Minibinder design against a HIT family protein from Schlegelella aquatica

Target, a HIT family protein or one domain of it: MRLADCELCLQPGGLPVWEGAAWRIVRVADPSFPAFYRVISRAHHREWTDVPPGERRVGMALVEAVEEALRSLLPESKINLASFGNVVAHVHWHVMARFAWDSHFPQPLWGLAQREADEAHLESLVRLLPALDQAVRQAASQAVASSGA

Starting binder, 93 residues: SKRKLYMLQFEEDDKLVVLILVEKEDEKGEKSYKITVYVDGNLYKGEGSEKEVLDFVESIDFENISEEVQKKIKKKLKDYIEKKGDEFIYVYK

Predicted structure:
Amino acid sequence: MRLADCELCLQPGGLPVWEGAAWRIVRVADPSFPAFYRVISRAHHREWTDVPPGERRVGMALVEAVEEALRSLLPESKINLASFGNVVAHVHWHVMARFAWDSHFPQPLWGLAQREADEAHLESLVRLLPALDQAVRQAASQAVASSGA
Amino acid sequence: SKRKLYMLQFEEDDKLVVLILVEKEDEKGEKSYKITVYVDGNLYKGEGSEKEVLDFVESIDFENISEEVQKKIKKKLKDYIEKKGDEFIYVYK
């Protein structure tokens, strides 16, 4: 199902990285947090448990796969996992790498900025984005193959 | 002083392009910019007024990128800088 006024039905929600039968993975354009992914249901579902149980298992396996891909390339990061939906009521999970040097650490992303993020660290992260995206693609494909989906 | 961050990312000819623009506004309301452009493994950095960063983007010779593709990239970057895209509002959705 698609809704005509749902941003995630009308738009990808970020730069496309991977697409499967029930889920897609995109990377969010956030200048403070370059390593920021979303696992988005292809069909419009308002709440997590509106997603059929089989699809939910695949969705969570994809969330786990994205986290593992990020940790393999960014072992110093702290991973954040979250799902909200107050603004866009279409099931999506945020998976992102946080760092002690980022602008908000240890605050949540919606909290007060704590510092200006270190420019050299941000640049290094941007250079790594193609490798991160490829690791995410590989992990996602493997997770789906392993789940029998 | 006020600080705003903007980001644009896209692929052109299968190359990842990332623009990060930092806007600072001094006590008199004067705006200055720092720009970082990533294309295919290379970073290009500039700073100045809006006009100066637009001129900077036009002046870049992107390494190992055809003239036609460079023109497409520069148009997208300059259009974004001029309009600031949609202002990045950090709201968890």

The binder lays four strands across a site built from helix, loop and strand. Its first strand runs along the target loop holding Ala29, Asp30 and Pro31, and reaches Leu15 and Arg27 on one side and Glu116 on the other. Its other strands cover a helical stretch of the target that begins with acidic Glu119 and Glu123 and continues through Val126, Arg127 and Pro130. All structures here are models, and every effect on binding is a prediction drawn from them rather than a measurement.

Round 1. K34H is expected to hurt badly. In the starting design, which is the first running best, Lys34 on the binder's third strand forms a salt bridge with target Glu119. With histidine there, the model cannot place the binder with confidence, so there are no new contacts to read. Histidine is shorter than lysine and mostly uncharged at neutral pH, which suggests that this position needs reach, positive charge or both. The edit is dropped.

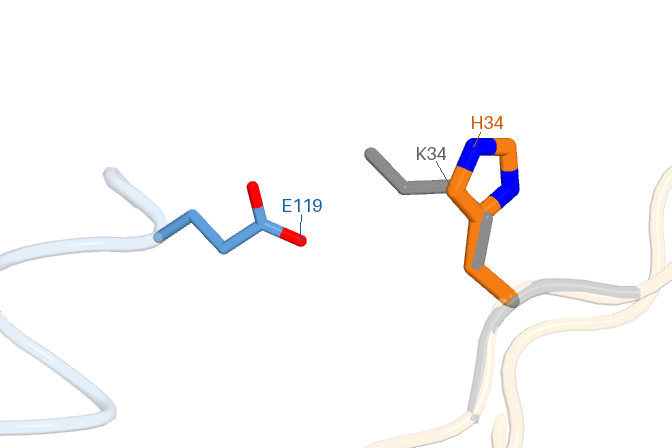
K34H near target Glu119, with the variant laid onto the earlier pose, the old side chain in gray, the new one in orange and the target's residues in blue. These views use one predicted model apiece and draw its polar contacts as dashes; only those that persist from model to model count as bonds in the text.

Round 2. With M7K/S49D, predicted affinity decreases sharply. Binder Met7, on the first strand, rests against target Ala29, Asp30 and Pro31, while binder Ser49 lies in a loop with no lasting contact. The variant has no reliable pose. Putting a charge where methionine covers alanine and proline is the likelier cause, even with Asp30 nearby, but the two edits are not separated. Neither is kept.

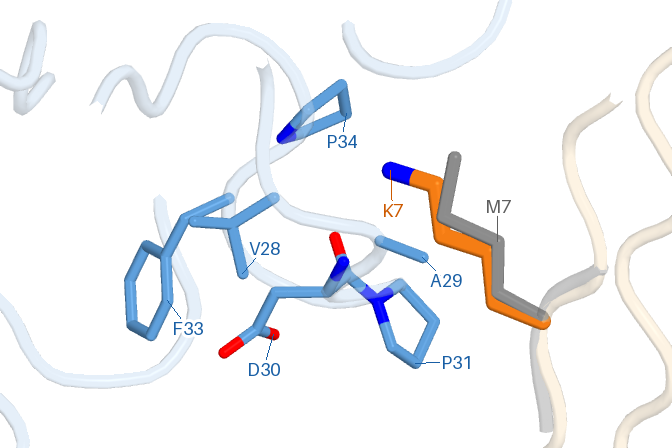
M7K, laid onto the earlier pose, beside target Ala29, Asp30, Pro31 and Pro34.

Round 3. I20L/Y92K ranks higher. On the binder's second strand, Ile20 only grazes target Val126, whereas Leu20 packs against it. Binder loop residue Tyr92 has no stable contact, and Lys92 just brushes target Leu109. The pose shifts, and binder Gln9 gains a hydrogen bond to the backbone of target Val28. Leucine branches farther from the backbone than isoleucine and may fit this nonpolar surface better, though the gain cannot be assigned to either edit alone. Both carry forward in the new running best.

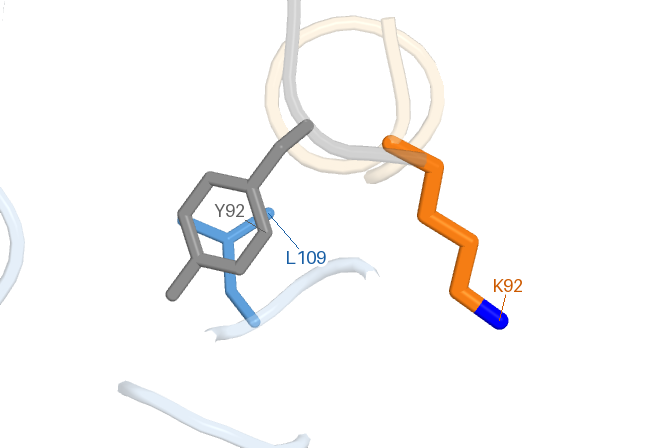
Y92K near target Leu109, with the old binder laid onto the new pose.

Round 4. L5K/K45L leaves predicted affinity about unchanged. On the binder's first strand, Lys5 keeps the contact that Leu5 makes with target Pro31 and adds a salt bridge to Glu116. On the fourth strand, Leu45 lies against target Glu123 but cannot form the salt bridge that Lys45 makes. One charge pair is gained and another lost, so the effects may cancel. The running best stays as it is.

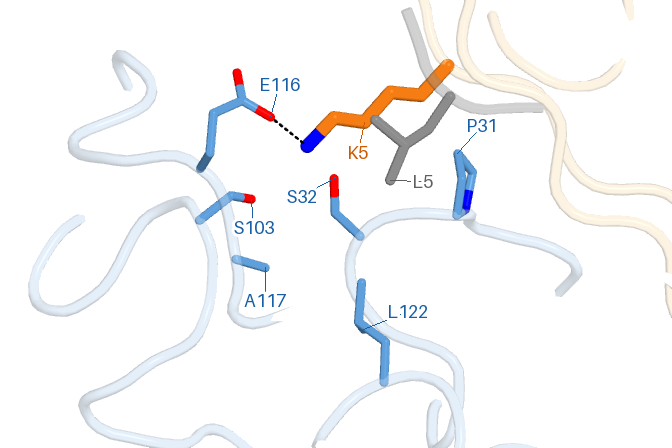
L5K among target residues including Pro31, Ser32 and Glu116.

Round 5. V18W/E87I ranks far lower. Binder Val18, on the second strand, sits against target Val126, and binder loop residue Glu87 makes only glancing contact with Ala29. No dependable pose emerges for the variant. Tryptophan is much larger than valine and probably does not fit between the strand and the helix, although a contribution from E87I cannot be excluded. Both edits are discarded.

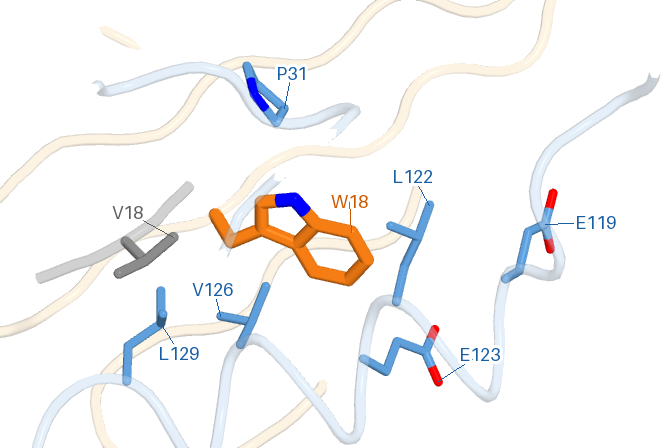
V18W with target Val126 and nearby Pro31, Leu122, Glu123 and Leu129.

Round 6. K45L on its own is expected to hurt. The salt bridge from binder Lys45 to target Glu123 gives way to a faint leucine contact. The pose moves: binder Val22 and Lys24 pick up packing and a salt bridge, respectively, with target Glu119, while binder Gln9 loses its hydrogen bond to Val28. Leucine seems a poor partner for the carboxylate, and the result suggests that L5K offsets this cost in round 4. Lys45 stays.

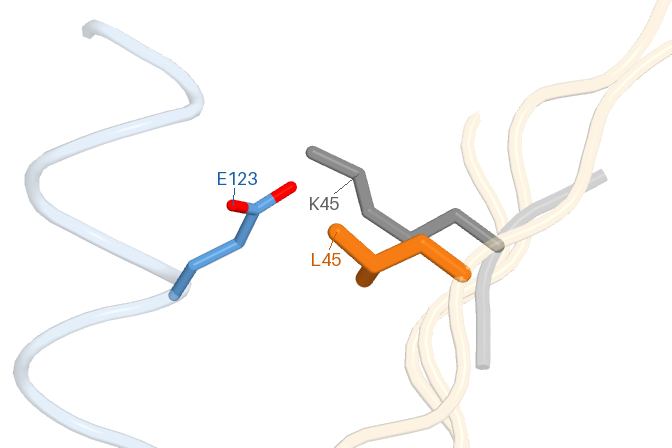
K45L next to target Glu123.

Round 7. Predicted affinity increases with K24R. Lys24, on the binder's second strand, has no persistent contact in the running best, but Arg24 forms a salt bridge with target Glu116. Elsewhere, binder Met7 extends its packing to target Pro34, and binder Val22 settles against Glu119. The charge is the same, so the benefit plausibly comes from arginine's longer reach and its broad guanidinium group, which pairs well with a carboxylate. The running best now carries I20L/K24R/Y92K.

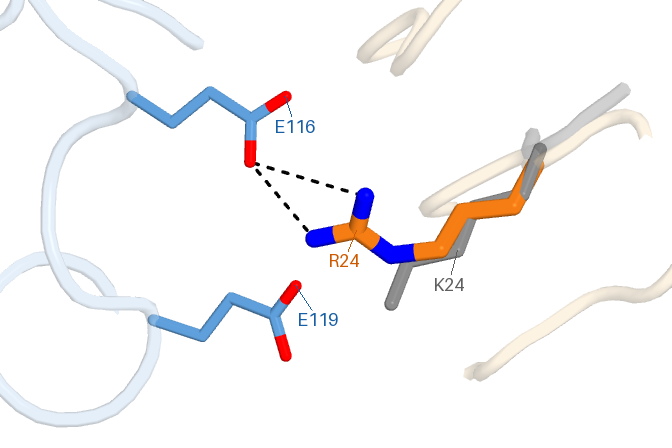
K24R with target Glu116 and Glu119.

Round 8. Y90K ranks about level with the running best. Binder loop residue Tyr90 touches target Asp30 in the starting design, but by now has no consistent contact, and lysine makes none either. Adding positive charge appears to do little when the side chain finds no partner. The edit is not adopted.

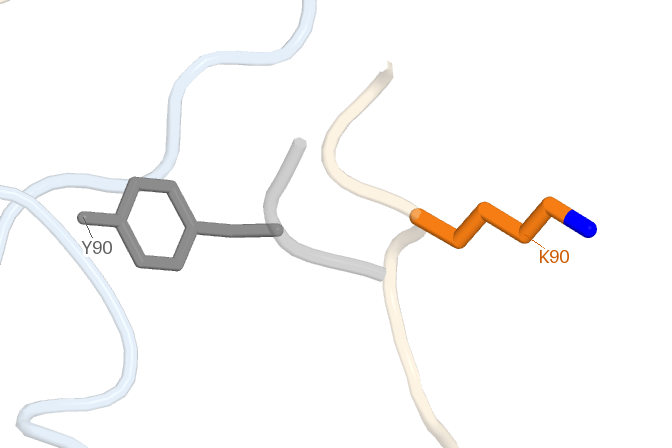
Y90K, with the old binder laid onto the new pose and no target residue close enough to draw.

Round 9. K45L/V91I ranks lower. Binder Leu45 again trades the salt bridge with target Glu123 for a marginal contact, and binder Met7 loses its packing on Asp30. Binder loop position 91 stays clear of the target as either valine or isoleucine. Since K45L alone also lowers the ranking, the missing salt bridge is the simplest explanation. Neither edit carries forward.

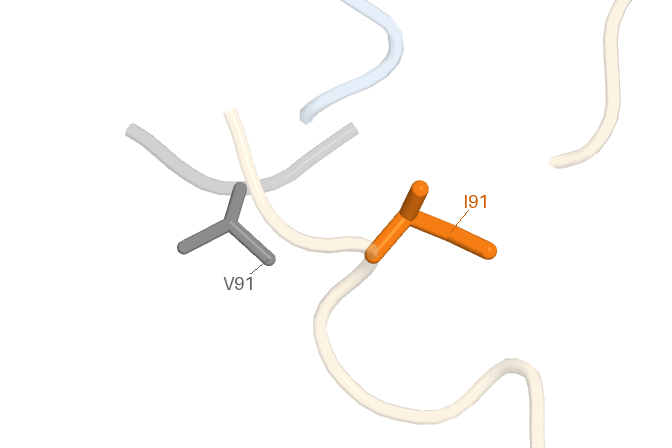
V91I, with the old binder laid onto the new pose and no target residue within drawing range.

Round 10. For R3Y, predicted affinity decreases. In the running best, Arg3 on the binder's first strand packs against target Glu116, hydrogen-bonds to the backbone of Ala117 and forms a salt bridge with Glu119. Tyr3 preserves the packing and the hydrogen bond but not the salt bridge. Binder Val22 also loses contact with Glu119, while the backbone of binder Gly41 gains a hydrogen bond to Arg127. Loss of charge beside this acidic patch probably accounts for the drop, and Arg3 is retained.

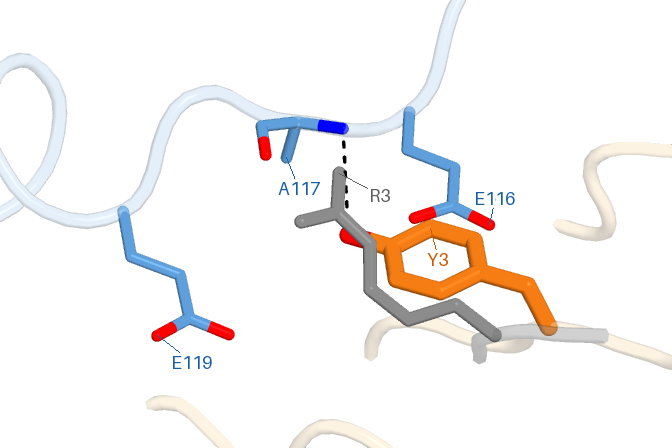
R3Y beside target Glu116, Ala117 and Glu119.

Round 11. E27D is expected to make no real difference. Binder position 27 is in a loop, and neither glutamate nor aspartate holds a contact with the target there. The edit keeps the charge and shortens a side chain outside the interface, which fits the flat result. The running best is unchanged.

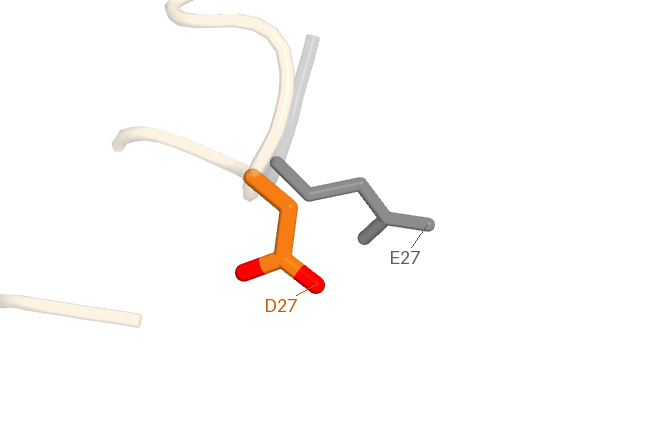
E27D, with no target residue near enough to show.

Round 12. R3Q is expected to hurt. Binder Gln3 keeps the packing on target Glu116 and the hydrogen bond to the Ala117 backbone, adds a backbone hydrogen bond with Glu116, and replaces the Glu119 salt bridge with a neutral hydrogen bond. Binder Leu20 also gains packing on target Leu122. The interface looks well connected, yet the design ranks lower. Together with R3Y, this suggests that position 3 needs the positive charge and that hydrogen bonds do not make up for it. The edit is set aside.

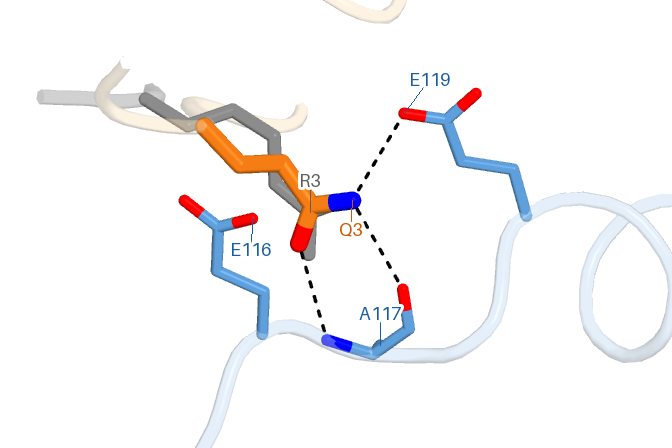
R3Q beside target Glu116, Ala117 and Glu119.

Round 13. E11A/L16K brings a large decrease in predicted affinity. Binder position 11, on the first strand, only skims target Leu15 both before and after. On the second strand, Leu16 packs against target Pro130, whereas Lys16 forms a salt bridge with Asp133 and comes close to the like charge of Arg137. Binder Thr36 loses its hydrogen bond to target Glu123, although binder Lys45 gains packing there. Lost nonpolar contact and repulsion probably outweigh the new salt bridge, but L16K is not tested alone. Both edits are dropped.

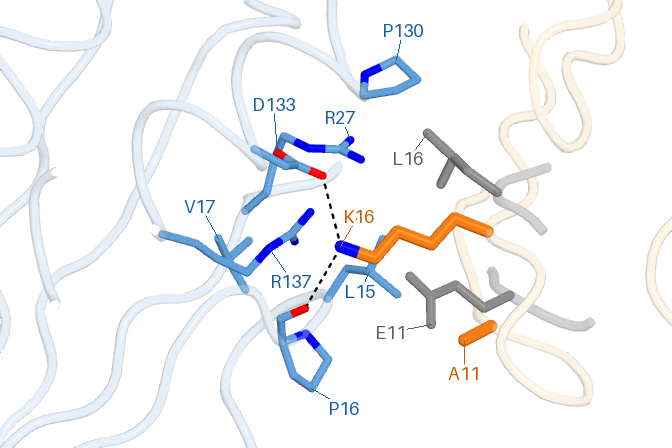
E11A/L16K with target residues including Leu15, Pro130, Asp133 and Arg137.

Round 14. M7D/L20F ranks much lower. Binder Met7 covers target Ala29, Asp30, Pro31 and Pro34, and binder Leu20 now lightly touches Pro31, Leu122 and Glu123. The variant's placement is too uncertain to give contacts. Aspartate would remove nonpolar packing and put a negative charge near Asp30, while phenylalanine may crowd the space at position 20. Either could be responsible, and neither is kept.

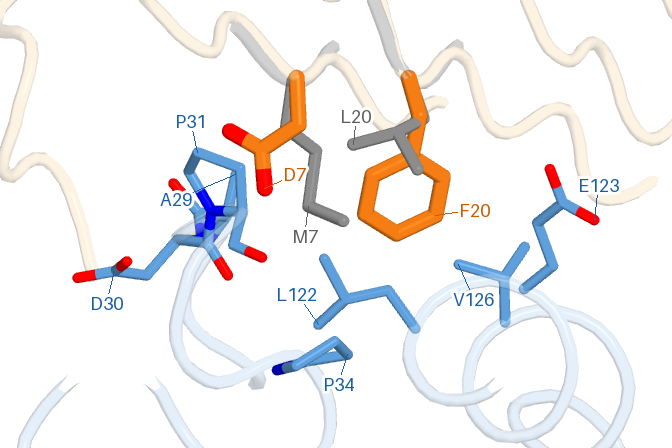
M7D/L20F, laid onto the earlier pose, with target residues including Asp30, Pro31, Pro34, Leu122 and Val126.

Round 15. V18Y/K34E is expected to hurt severely. The edits replace binder Val18, which packs against target Val126, and binder Lys34, which pairs with Glu119. The model finds no trustworthy pose. Tyrosine brings a large ring to position 18, echoing round 5, and glutamate at position 34 would face another acid. Both changes are plausible causes and their shares are unknown. The running best stands.

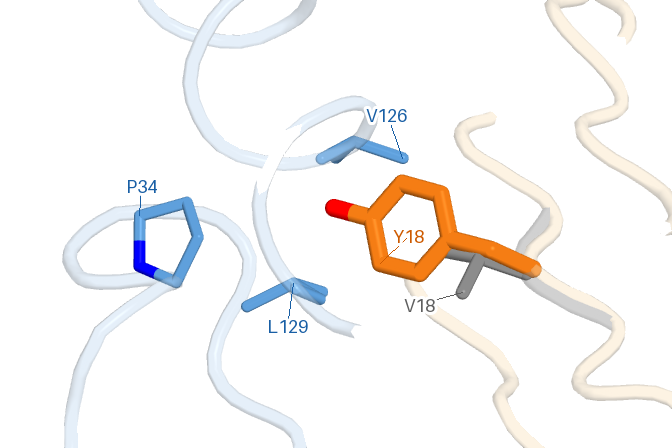
V18Y, laid onto the earlier pose, near target Pro34, Val126 and Leu129.

Round 16. Predicted affinity decreases steeply with L20Y/K92L. Where binder Leu20 makes light contacts, Tyr20 packs against target Pro31 and Leu122 and hydrogen-bonds to the Pro31 backbone. Binder Lys92 has no regular contact at this stage, while Leu92 packs against target Phe84, His94 and Trp110. Binder Gln9 gains packing on Leu15, and binder Leu43 and Lys45 on Glu123. However, three established contacts disappear: binder Met7 with Pro34, Thr36 with Glu123 and Tyr38 with Val126. The new bulk may disturb how the sheet sits, but the contacts do not clearly explain so large a drop. The edits are not carried forward.

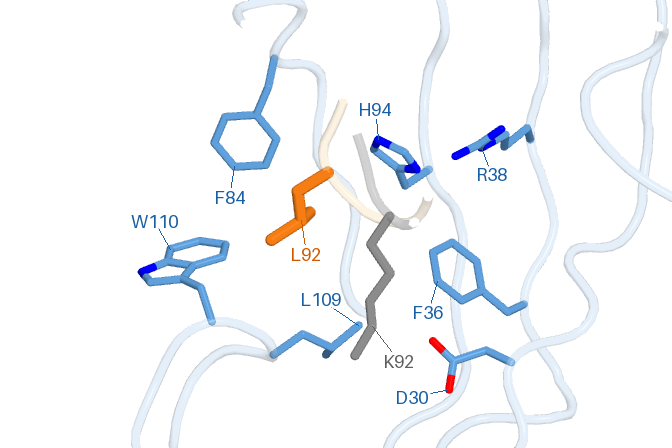
K92L among target residues including Phe84, His94 and Trp110.

The best design overall comes from round 7 and carries I20L/K24R/Y92K. It ranks far higher than the starting design, and its interface is predicted with confidence.

Final binder: SKRKLYMLQFEEDDKLVVLLLVEREDEKGEKSYKITVYVDGNLYKGEGSEKEVLDFVESIDFENISEEVQKKIKKKLKDYIEKKGDEFIYVKK

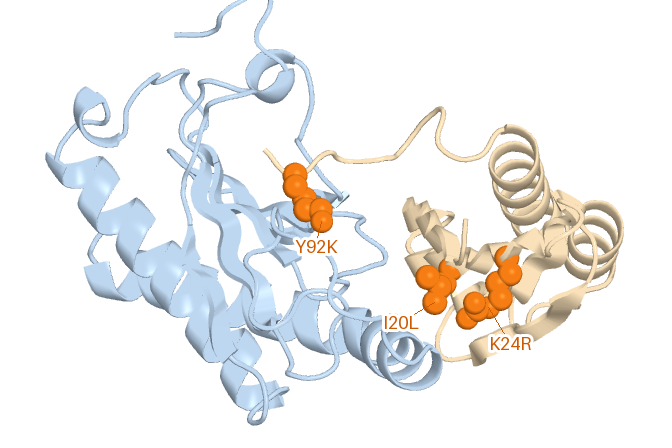
The whole final complex, with the target in pale blue, the binder in pale orange and the side chains that differ from the start as orange spheres.

Against this target, the predictions favor long, positively charged side chains facing the acidic patch. Binder Arg24 pairs with target Glu116, Arg3 and Lys34 with Glu119, and Lys45 with Glu123. These positions have the firmest support, because each is tested by a single edit. Arginine is preferred to lysine at 24, and the neutral replacements tried alone at 3, 34 and 45 all rank lower.

Beside that patch, the predictions favor nonpolar side chains of moderate size: binder Met7 on the target's Ala29 to Pro34 loop, Val18 on Val126, Leu16 on Pro130, and leucine at 20. Charges at 7 or 16 and aromatic rings at 18 or 20 are best avoided, with the caution that each is tried only alongside another edit. Position 5 appears to accept leucine or lysine against Pro31.

The modelled interface also includes binder Gln9 hydrogen-bonded to target Arg27, Thr36 hydrogen-bonded to Glu123, Val22 against Glu119, Tyr38 across Val126, Arg127 and Pro130, Leu43 against Arg127, and Lys93 paired with Glu7, though none of these binder positions is edited. The changes tried at binder loop positions 27 and 90 make little predicted difference, and extra contacts that come at the expense of established ones are not favored.